Target, the hydrolase TatD from Bacillota: MYTDSHCHLTCDELYDQLDEVLANMHSLSSCMIMCTNETEFQRALLIKKQDPRFKVAFGFFPGDAKEVSHQDLEQLEMNLKEGLIDVLGEIGLDYYWDDSFKEIQKELFIKQIELANRYKVPISIHMREATNDCLSILKQYAKTKIIFHCFSGSLETMKECLKMNSLISFAGVITFKNAKHAPACVKACPIDRILSETDSPYLTPVPYRGKRNQPAYVEFVEKKIAELKESDLESVCRQIEQNFLSLFE
Starting nanobody, numbered sequentially along the chain: EVQLVESGGGLVQPGGSLRLSCAASGSSVFPPVMAWYRQAPGKGRELVAGINMRNGKRYADSVKGRFTISRDNAKNTLYLQMNSLRPEDTAVYYCAFSDGFDVDEDDMDYWGQGTLVTVSS

This is the structural model for those sequences.
């Protein structure tokens, strides 16, 4: 049974085909739905109510930092207080697509870490060309488990991440012909610190490059992890599921 | 198989405008990253602009403020509005799509055939 630790299942692109997408997920035992807005969040809550495989994540993405109001943060806190959010994410820093608002991104990131600390939920991290600032803030402020979503950094960066209370999540990028750091990082990462994900509908793994990704394709990510670890697939799948479930103990 | 087709190229005078389009065909195309590249005669191919699914945008310094990239996800179409065109903008313009998360040339999975833009008086 496979685990998808990060998918946008309730975004319009997957939700428009939800019945088919869910039918394809017969081999998944765990799935975390990453929500970026209120519509996606409400959809995810309904799905989780009907199916215990699902966890729900919500938070304010760094690229949206300029649009996040005080009222938005108050509502986020209310949802955390009511136990509706299993993981606070996707949060962090993105200097690749938007480097003109670095200070606003950092302020939002810190505020959300502090909310996760208060309500004792894990955080799922977006880190893009912002490694030094991101790790510095996490070392100073974070007190809950950290998920480094879709890790693509250097081996040295991963070693720094592993010094924290963290899990390293790998996506379909590890299957790509031009993958640079991620395969070596999979080999070096302790198996009890690894997560697998699709980031669907994005980052479609080989052999389905060019097609819309979906949670069911996480099997190709976990198969690649097992190949790189030179380990039995079923043992790797069980360990990854245990790593995921440990976030919620 | 994904096929990308550019259109909208042509001859234009300095200071003029053009709008390039790139349409994708093939099954289930859903690229998180789309970009325009250009190649002038005798030069390497260079990034002009990139856009992601979250409307994040990057521009080459030489075109910033003059060109605007946009995408229509429902039509799976990429656009480039080129204003205040200069002779040095003369090049073949290529669209490129990627299943990845950046605009590095080596990370592009699909390329169009190109459309020629000529800026001359």
């Amino acid at each position: 049974m496979y685990t998808d630790s990060h998918c946008h299942l309730t975004c319009d692109e997957l939700y428009d085909q939800l019945d088919e997408v869910l039918a394809n997920m017969h081999s998944l035992s765990s799935c975390m739905i990453m929500c970026t807005n209120e519509t996606e969040f409400q959809r995810a809550l309904l799905i989780k109510k009907q199916d215990p495989r699902f966890k729900v994540a919500f938070g304010f993405f760094p690229g949206d930092a300029k649009e996040v109001s005080h009222q938005d943060l108050e509502q986020l806190e209310m949802n955390l207080k009511e136990g509706l959010i299993d993981v606070l994410g996707e949060i962090g820093l993105d200097y690749y697509w938007d480097d003109s608002f670095k200070e606003i991104q950092k302020e939002l990131f810190i505020k959300q870490i502090e909310l996760a600390n208060r309500y004792k939920v894990p955080i799922s991290i977006h880190m893009r060309e912002a490694t030094n600032d991101c790790l510095s803030i996490l070392k100073q402020y974070a007190k809950t488990k950290i998920i480094f979503h879709c890790f693509s950094g250097s081996l040295e960066t991963m070693k720094e991440c592993l010094k924290m209370n963290s899990l390293i999540s790998f996506a379909g990028v590890i299957t790509f012909k031009n993958a640079k750091h991620a395969p070596a990082c999979v080999k070096a990462c302790p198996i009890d610190r690894i997560l697998s994900e699709t980031d669907s509908p994005y980052l479609t793994p080989v052999p389905y490059r060019g097609k819309r990704n979906q949670p069911a394709y996480v099997e190709f990510v976990e198969k690649k992890i097992a190949e790189l670890k030179e380990s039995d697939l079923e043992s790797v799948c069980r360990q990854i599921e245990q790593n995921f479930l440990s976030l919620f103990e | 198989e994904v096929q990308l087709v550019e259109s909208g190229g042509g001859l234009v005078q300095p200071g003029g405008s053009l709008r390039l389009s790139c349409a994708a065909s093939g099954s289930s195309v859903f690229p998180p990253v789309m970009a325009w590249y250009r190649q002038a005669p005798g030069k390497g191919r260079e990034l002009v602009a990139g856009i992601n699914m979250r409307n994040g945008k990057r521009y080459a310094d030489s075109v910033k403020g003059r060109f605007t990239i946009s995408r229509d996800n429902a039509k799976n179409t990429l656009y480039l509005q080129m204003n205040s065109l200069r002779p040095e903008d003369t090049a073949v313009y290529y669209c490129a799509f990627s299943d990845g998360f950046d605009v590095d040339e080596d990370d592009m999975d699909y390329w169009g055939q190109g459309t020629l833009v000529t800026v001359s008086s």

Every structure and every effect on binding below was computed, not measured: each call rests on how a structure prediction model judged the interface.

## Step 1: Arg54→Lys, Asp107→Ser

Arg54, in CDR2, lay against the target's Phe61 and formed a salt bridge with its Asp64. Asp107, in CDR3, made only slight contact with the target's Asn178.

Here Arg54→Lys with Asp107→Ser was predicted to keep binding steady, so the starting design remained the working design. Lys54 touched Phe61 and Asp64 only lightly, and Ser107 kept the slight contact with Asn178. Nearby, the binder's Asp99 gained hydrogen bonds to Thr204, while Met53 lost its contact with Tyr202. Lysine keeps the positive charge facing Asp64, which may be why the swap was tolerated.

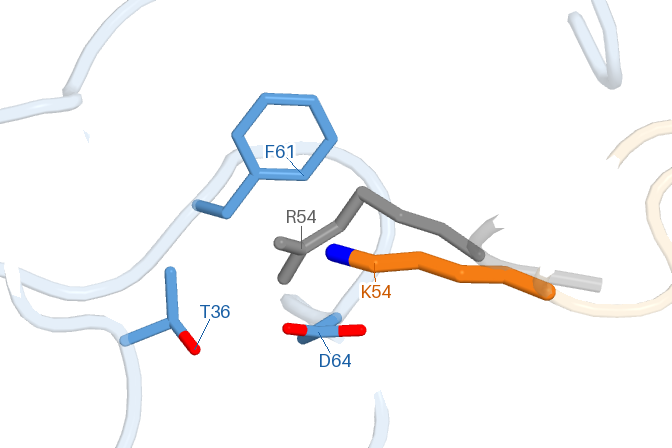
Arg54→Lys, with the old side chain in gray, the new one in orange and the target's Thr36, Phe61 and Asp64 in blue. Dashes in these pictures mark polar contacts in a single prediction; the description keeps to bonds found in a majority of the models.

## Step 2: Pro32→Leu, Asn52→Val, Arg58→Ser

Pro32, in CDR1, only grazed the target's Tyr202. In CDR2, Asn52 lay against Trp97, and Arg58 contacted both Tyr96 and Trp97, with its side chain hydrogen-bonding to the backbone of Tyr96.

The three swaps together were predicted to weaken binding greatly, and the working design stood. The model could no longer place the binder reliably, so there were no new contacts to read. One plausible contributor is the small Ser58, which cannot cover the two target aromatics as arginine did, but the swaps were not separated.

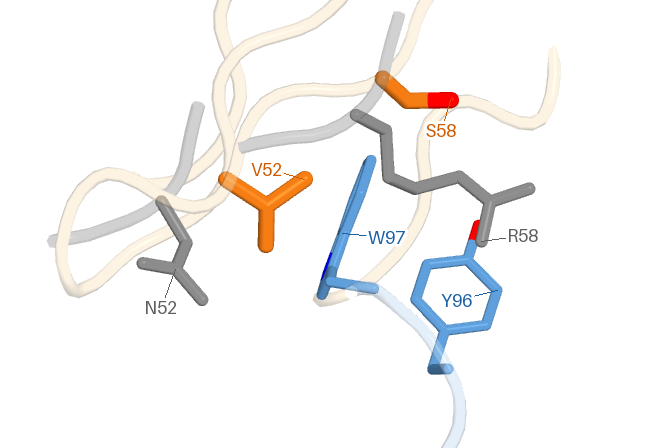
Arg58→Ser and Asn52→Val beside the target's Tyr96 and Trp97.

## Step 3: Arg58→Phe, Asp99→Leu

This step returned to Arg58, with its contacts to Tyr96 and Trp97. It also changed Asp99, in CDR3, which formed a salt bridge with the target's Arg209 and a side-chain hydrogen bond to the backbone of Gly210.

The predicted binding call for this pair was no change, and the working design was kept. Phe58 still rested on Trp97 but lost Tyr96, and Leu99 touched Arg209 and Gly210 without any polar link. Contact through bulk may have made up for the lost charge and hydrogen bonds, though the pair cannot say which swap did what.

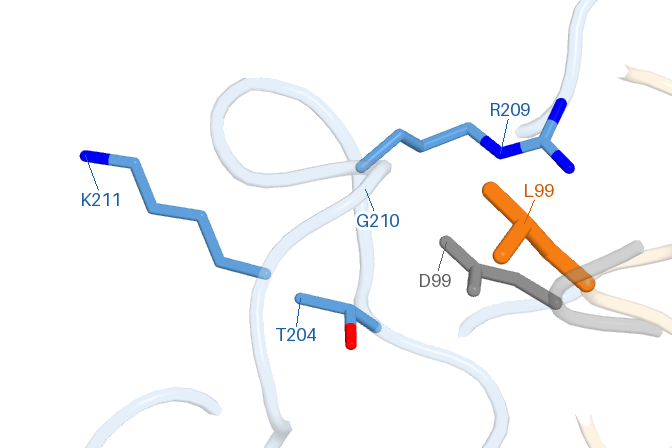
Asp99→Leu near the target's Thr204, Arg209, Gly210 and Lys211.

## Step 4: Ile51→Leu, Arg54→Pro, Tyr110→Asn

Ile51, in CDR2, brushed the target's Trp97. Arg54 again brought its contact with Phe61 and its salt bridge with Asp64. Tyr110, in CDR3, lightly touched Arg209 and Gly210.

It seems that these three swaps, placed in the working design, were unfavorable to predicted binding, so none was carried forward. The model gave no trustworthy placement of the binder. Proline has no charge to offer Asp64, unlike the lysine of Step 1, and that may have contributed. The other two swaps could also have played a part.

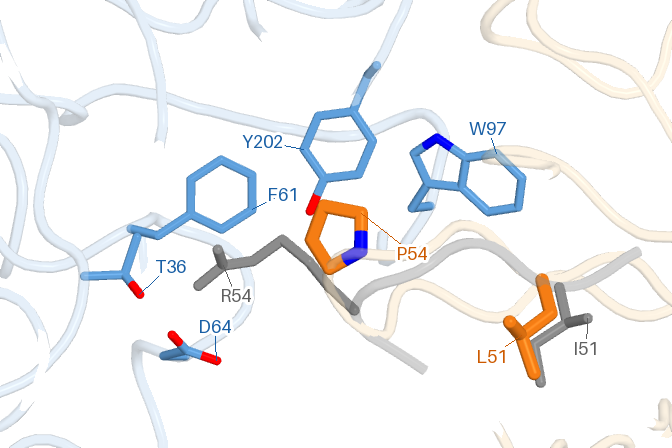
Arg54→Pro and Ile51→Leu, with the target's Thr36, Phe61, Asp64, Trp97 and Tyr202.

## Step 5: Asn52→Trp, Gly56→Tyr

Asn52 lay against the target's Trp97, and Gly56, also in CDR2, only skimmed the same residue.

The variant with both swaps was predicted to be no different from the working design in binding, and the working design did not change. Trp52 reached Phe61 as well as Trp97. Tyr56 touched Phe61, Gly63 and Trp97 and hydrogen-bonded to Asp64. Arg54, however, lost its contact with Phe61. The new aromatic surface may partly have replaced what Arg54 already supplied.

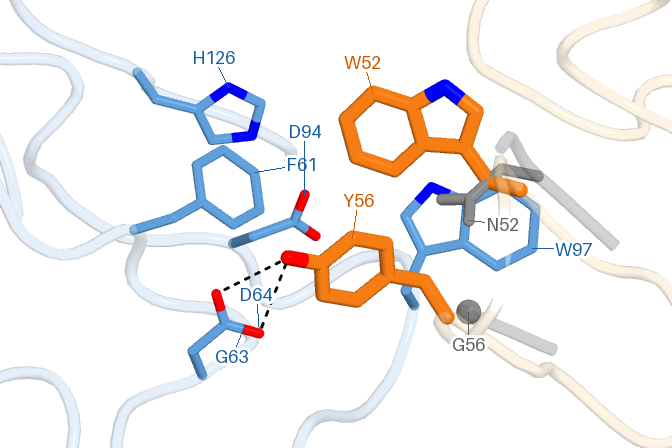
Gly56→Tyr and Asn52→Trp among target residues including Phe61, Asp64 and Trp97.

## Step 6: Asp104→Asn

Asp104, in CDR3, sat at the edge of the interface, in slight contact with the target's Tyr96.

Here Asp104→Asn was predicted to leave binding steady, and the working design stayed as it was. Asn104 kept the same slight contact. The two side chains are nearly equal in size, so the result suggests that a negative charge matters little at this spot.

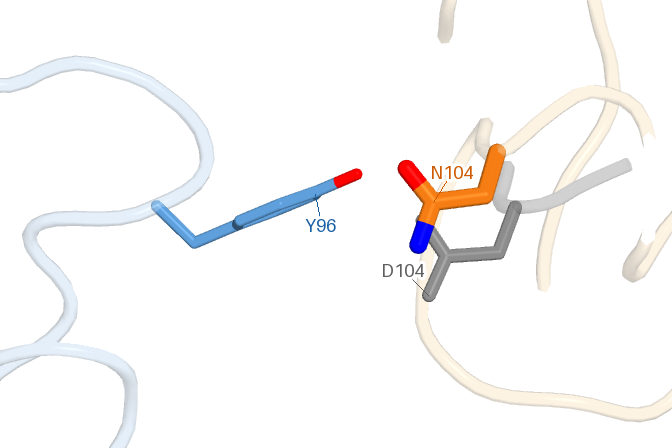
Asp104→Asn beside the target's Tyr96.

## Step 7: Ser28→Lys, Phe30→Trp, Gly50→Glu

Ser28, in CDR1, lightly touched the target's Gly210 and Lys211. Phe30, close by, nestled among Glu13, Pro201, Tyr202 and Arg212. Gly50, in CDR2, just reached Trp97.

Together the swaps had no predicted effect on binding, and none was kept. The binder shifted on the target. Glu50 contacted Tyr96 and Trp97 and hydrogen-bonded to Tyr96, but Trp30 held only a faint contact with Tyr202, and Lys28 only one with Arg212. Asp102 gained a hydrogen bond to His149 but came near the like-charged Glu90 and Asp199. Gains and losses may have roughly cancelled.

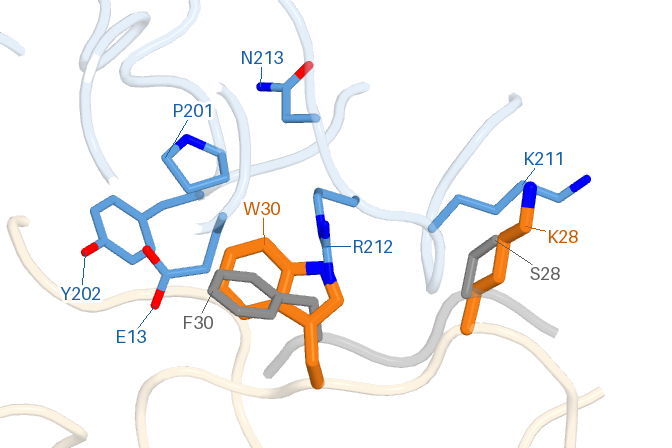
Phe30→Trp and Ser28→Lys near target residues including Glu13, Pro201, Tyr202 and Arg212.

## Step 8: Ser28→Glu

Ser28 was changed again, this time alone. In the working design it still made only light contact with the target's Gly210 and Lys211.

The predicted binding call for Ser28→Glu was a gain, and the swap became part of the working design. Glu28 formed a salt bridge with Lys211. The likely reason is charge: this patch of the target carries Lys211 and Arg212, and a negative side chain suits it.

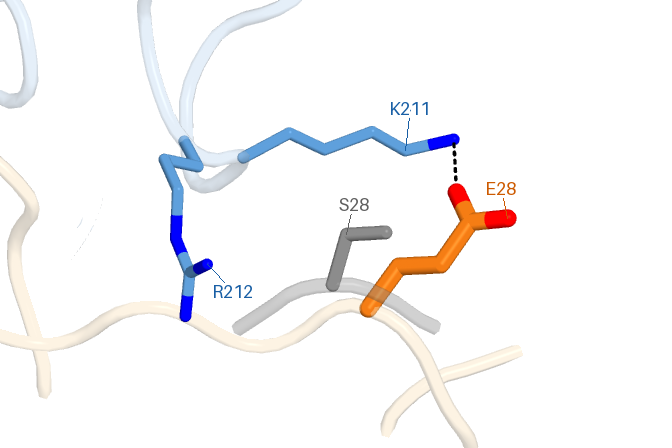
Ser28→Glu facing the target's Lys211 and Arg212.

## Step 9: Arg58→Ile, Asp99→Ile

Arg58 still covered the target's Tyr96 and Trp97. Asp99 was now more deeply engaged: besides its salt bridge with Arg209, it made hydrogen bonds with Leu203, Thr204 and Gly210.

It seems that this pair, placed in the working design, was unfavorable to predicted binding, and it was dropped. Ile58 kept both aromatic contacts, whereas Ile99 kept only Arg209. Phe30 also lost its links to Gly210 and Arg212. Isoleucine cannot replace the charge or the side-chain hydrogen bonds of Asp99, but neither could the leucine of Step 3, which came at no predicted cost, so the contacts leave the difference unsettled.

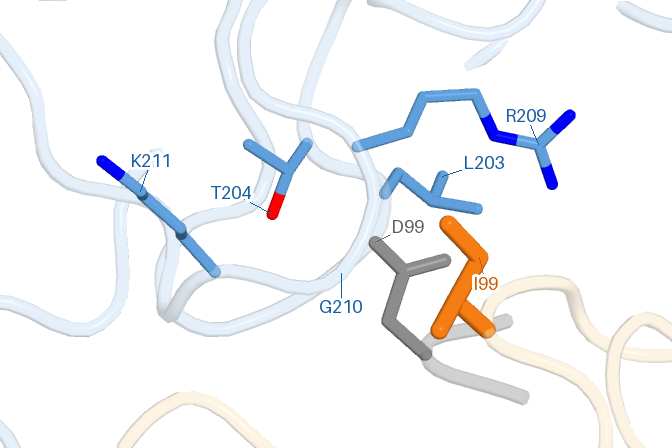
Asp99→Ile near target residues including Leu203, Thr204, Arg209 and Gly210.

## Step 10: Asp106→Ile

Asp106, in CDR3, held the target's Asn178 through a hydrogen bond from its own backbone, not from its side chain.

The Asp106→Ile variant was predicted to be a weaker binder than the working design, and it was not carried forward. Ile106 had no lasting contact with the target. Phe30 lost its links to Gly210 and Arg212, and Asp99 its backbone hydrogen bond with Leu203. Since any residue has a backbone, the greasy, branched side chain may have disturbed how the loop sat.

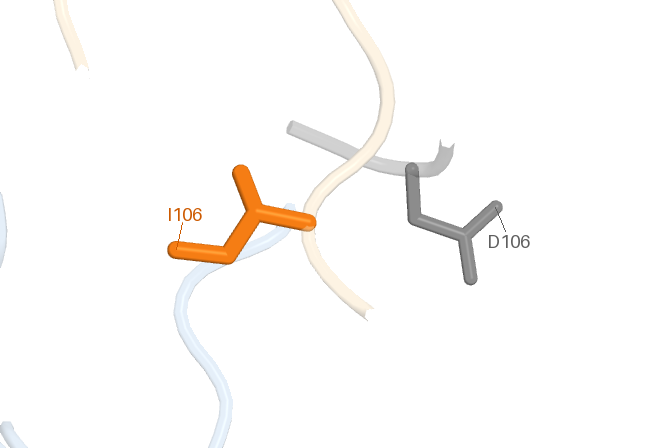
Asp106→Ile, with the old binder laid onto the new pose and no target residue close enough to be drawn.

## Step 11: Pro32→Phe, Val103→Leu

Pro32 rested on the target's Tyr202. Val103, in CDR3, was held to Tyr96 by a backbone hydrogen bond.

Here Pro32→Phe with Val103→Leu was predicted to raise binding, and both swaps entered the working design. Phe32 still met Tyr202. Leu103 kept the backbone hydrogen bond and also lay against Tyr96 and Trp97. Asp99 lost its backbone link to Leu203, and Asp102 its contact with Tyr96. The larger greasy side chain of leucine plausibly suits the aromatic pair, though the step does not separate the two swaps.

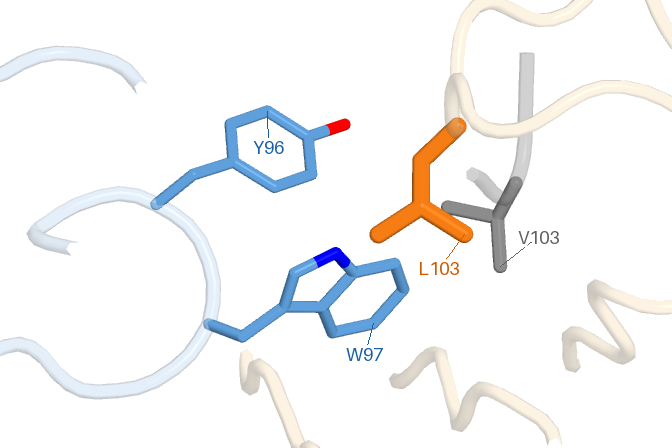
Val103→Leu against the target's Tyr96 and Trp97.

## Step 12: Leu103→Arg

The newly placed Leu103 was then swapped on its own, putting its contacts with the target's Tyr96 and Trp97 at stake.

Leu103→Arg was predicted to weaken binding, and Leu103 stayed. Arg103 formed a salt bridge with Glu129 and still touched Tyr96, but it lost Trp97 and sat near the like-charged Arg128. Elsewhere, Arg54 lost a salt bridge with Glu90, and Phe101 its contact with Val173. A positive charge beside Arg128 probably fits worse than a greasy side chain on the aromatics.

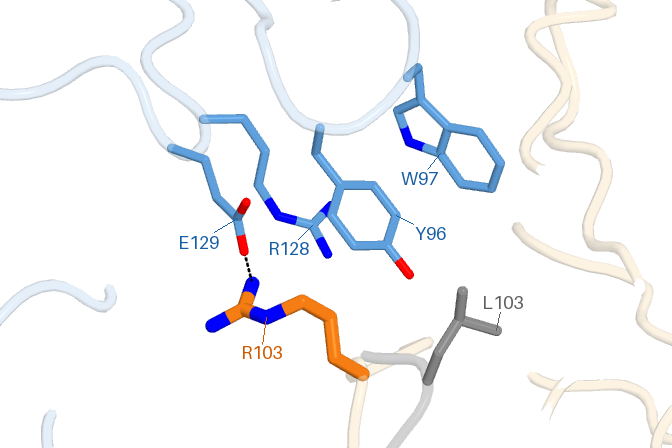
Leu103→Arg among the target's Tyr96, Trp97, Arg128 and Glu129.

## Step 13: Ser98→Asn

Ser98, at the start of CDR3, had no lasting contact with the target.

The predicted binding call for Ser98→Asn was no change, and the working design was retained. Asn98 made no lasting contact either, which fits the flat result. The binder's Asp102 did lose its salt bridge with Arg128, apparently without cost.

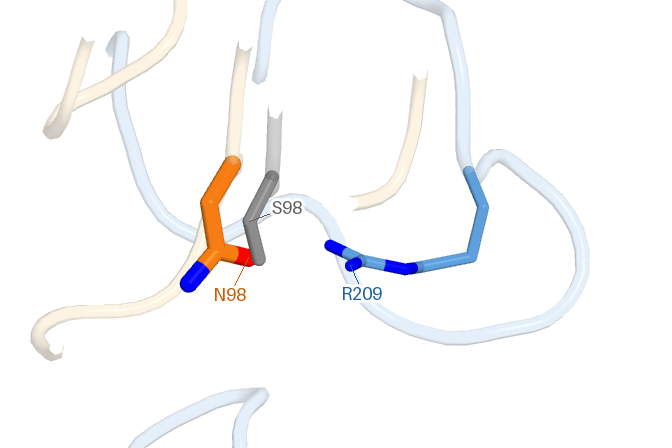
Ser98→Asn, with the target's Arg209 nearby.

## Step 14: Pro31→Leu, Lys57→Thr, Asp102→Thr

Pro31, in CDR1, had no lasting contact with the target. Lys57, in CDR2, barely met Trp97. Asp102, in CDR3, formed a salt bridge with Arg128.

It seems that these three swaps, placed in the working design, were favorable to predicted binding, and all were kept. Leu31 reached Pro201, Lys211 and Arg212. Thr57 stayed lightly on Trp97, while Thr102 gave up the salt bridge for a slight contact with Tyr96. Glu28 now paired with Arg212, and Ser27 hydrogen-bonded to the backbone of Gly210. The added greasy contact from Leu31 is a likely contributor, but the swaps were not tested apart.

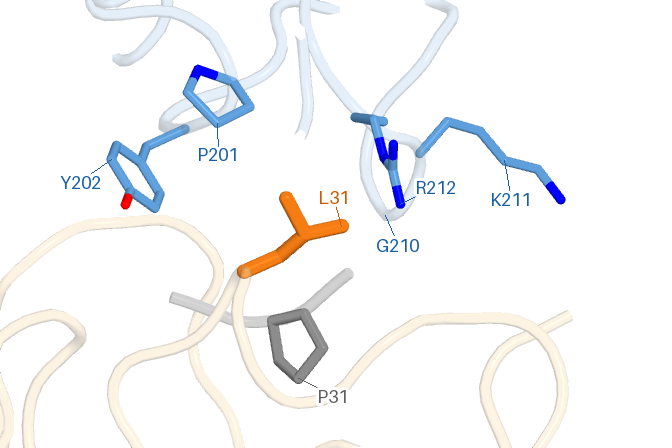
Pro31→Leu near target residues including Pro201, Lys211 and Arg212.

## The final design

The last working design was the best overall, with predicted binding far better than the start. It carried Ser28→Glu, Pro31→Leu, Pro32→Phe, Lys57→Thr, Asp102→Thr and Val103→Leu.

Final sequence: EVQLVESGGGLVQPGGSLRLSCAASGSEVFLFVMAWYRQAPGKGRELVAGINMRNGTRYADSVKGRFTISRDNAKNTLYLQMNSLRPEDTAVYYCAFSDGFTLDEDDMDYWGQGTLVTVSS

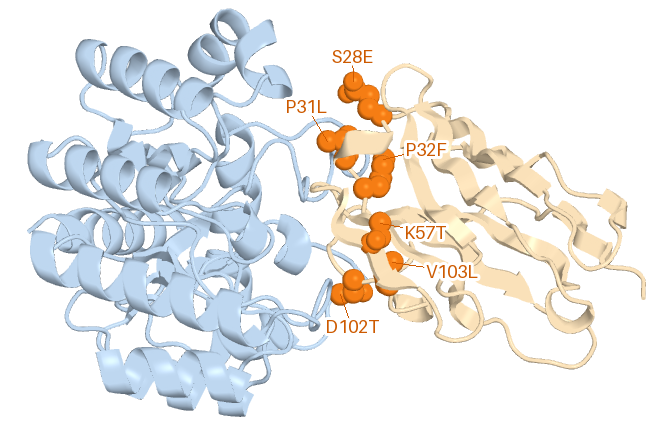
The whole final complex, with the target in pale blue, the binder in pale orange and the side chains that differ from the start as orange spheres.

## What this target wants from a binder

The predictions favored a negative side chain at position 28, facing the target's Lys211 and Arg212; Glu28 was the clearest single gain. Next to it, greasy side chains at 30 and 31 met Pro201 and Arg212, though Leu31 was never tested alone.

Tyr96 and Trp97 of the target favored a greasy side chain at 103. Leucine arrived in a winning pair, and arginine in its place lost ground by itself. Position 58 also covers these aromatics: serine and isoleucine there came with losses and phenylalanine with no change, always alongside other swaps, so keeping Arg58 is the cautious choice.

At 54, a positive charge near Asp64 or Glu90 looks useful, and proline is best avoided, though it was tried only in company. Asp99 is worth keeping for Arg209 and Gly210, with some doubt, since leucine there did no predicted harm. Isoleucine at 106 is a swap to avoid. Phe101 and Asp109 also contact the target in the final design, but neither was varied.

Not every charge earns its place. The salt bridge from Asp102 to Arg128 seemed dispensable, and positions 98 and 104 tolerated asparagine without gaining from it.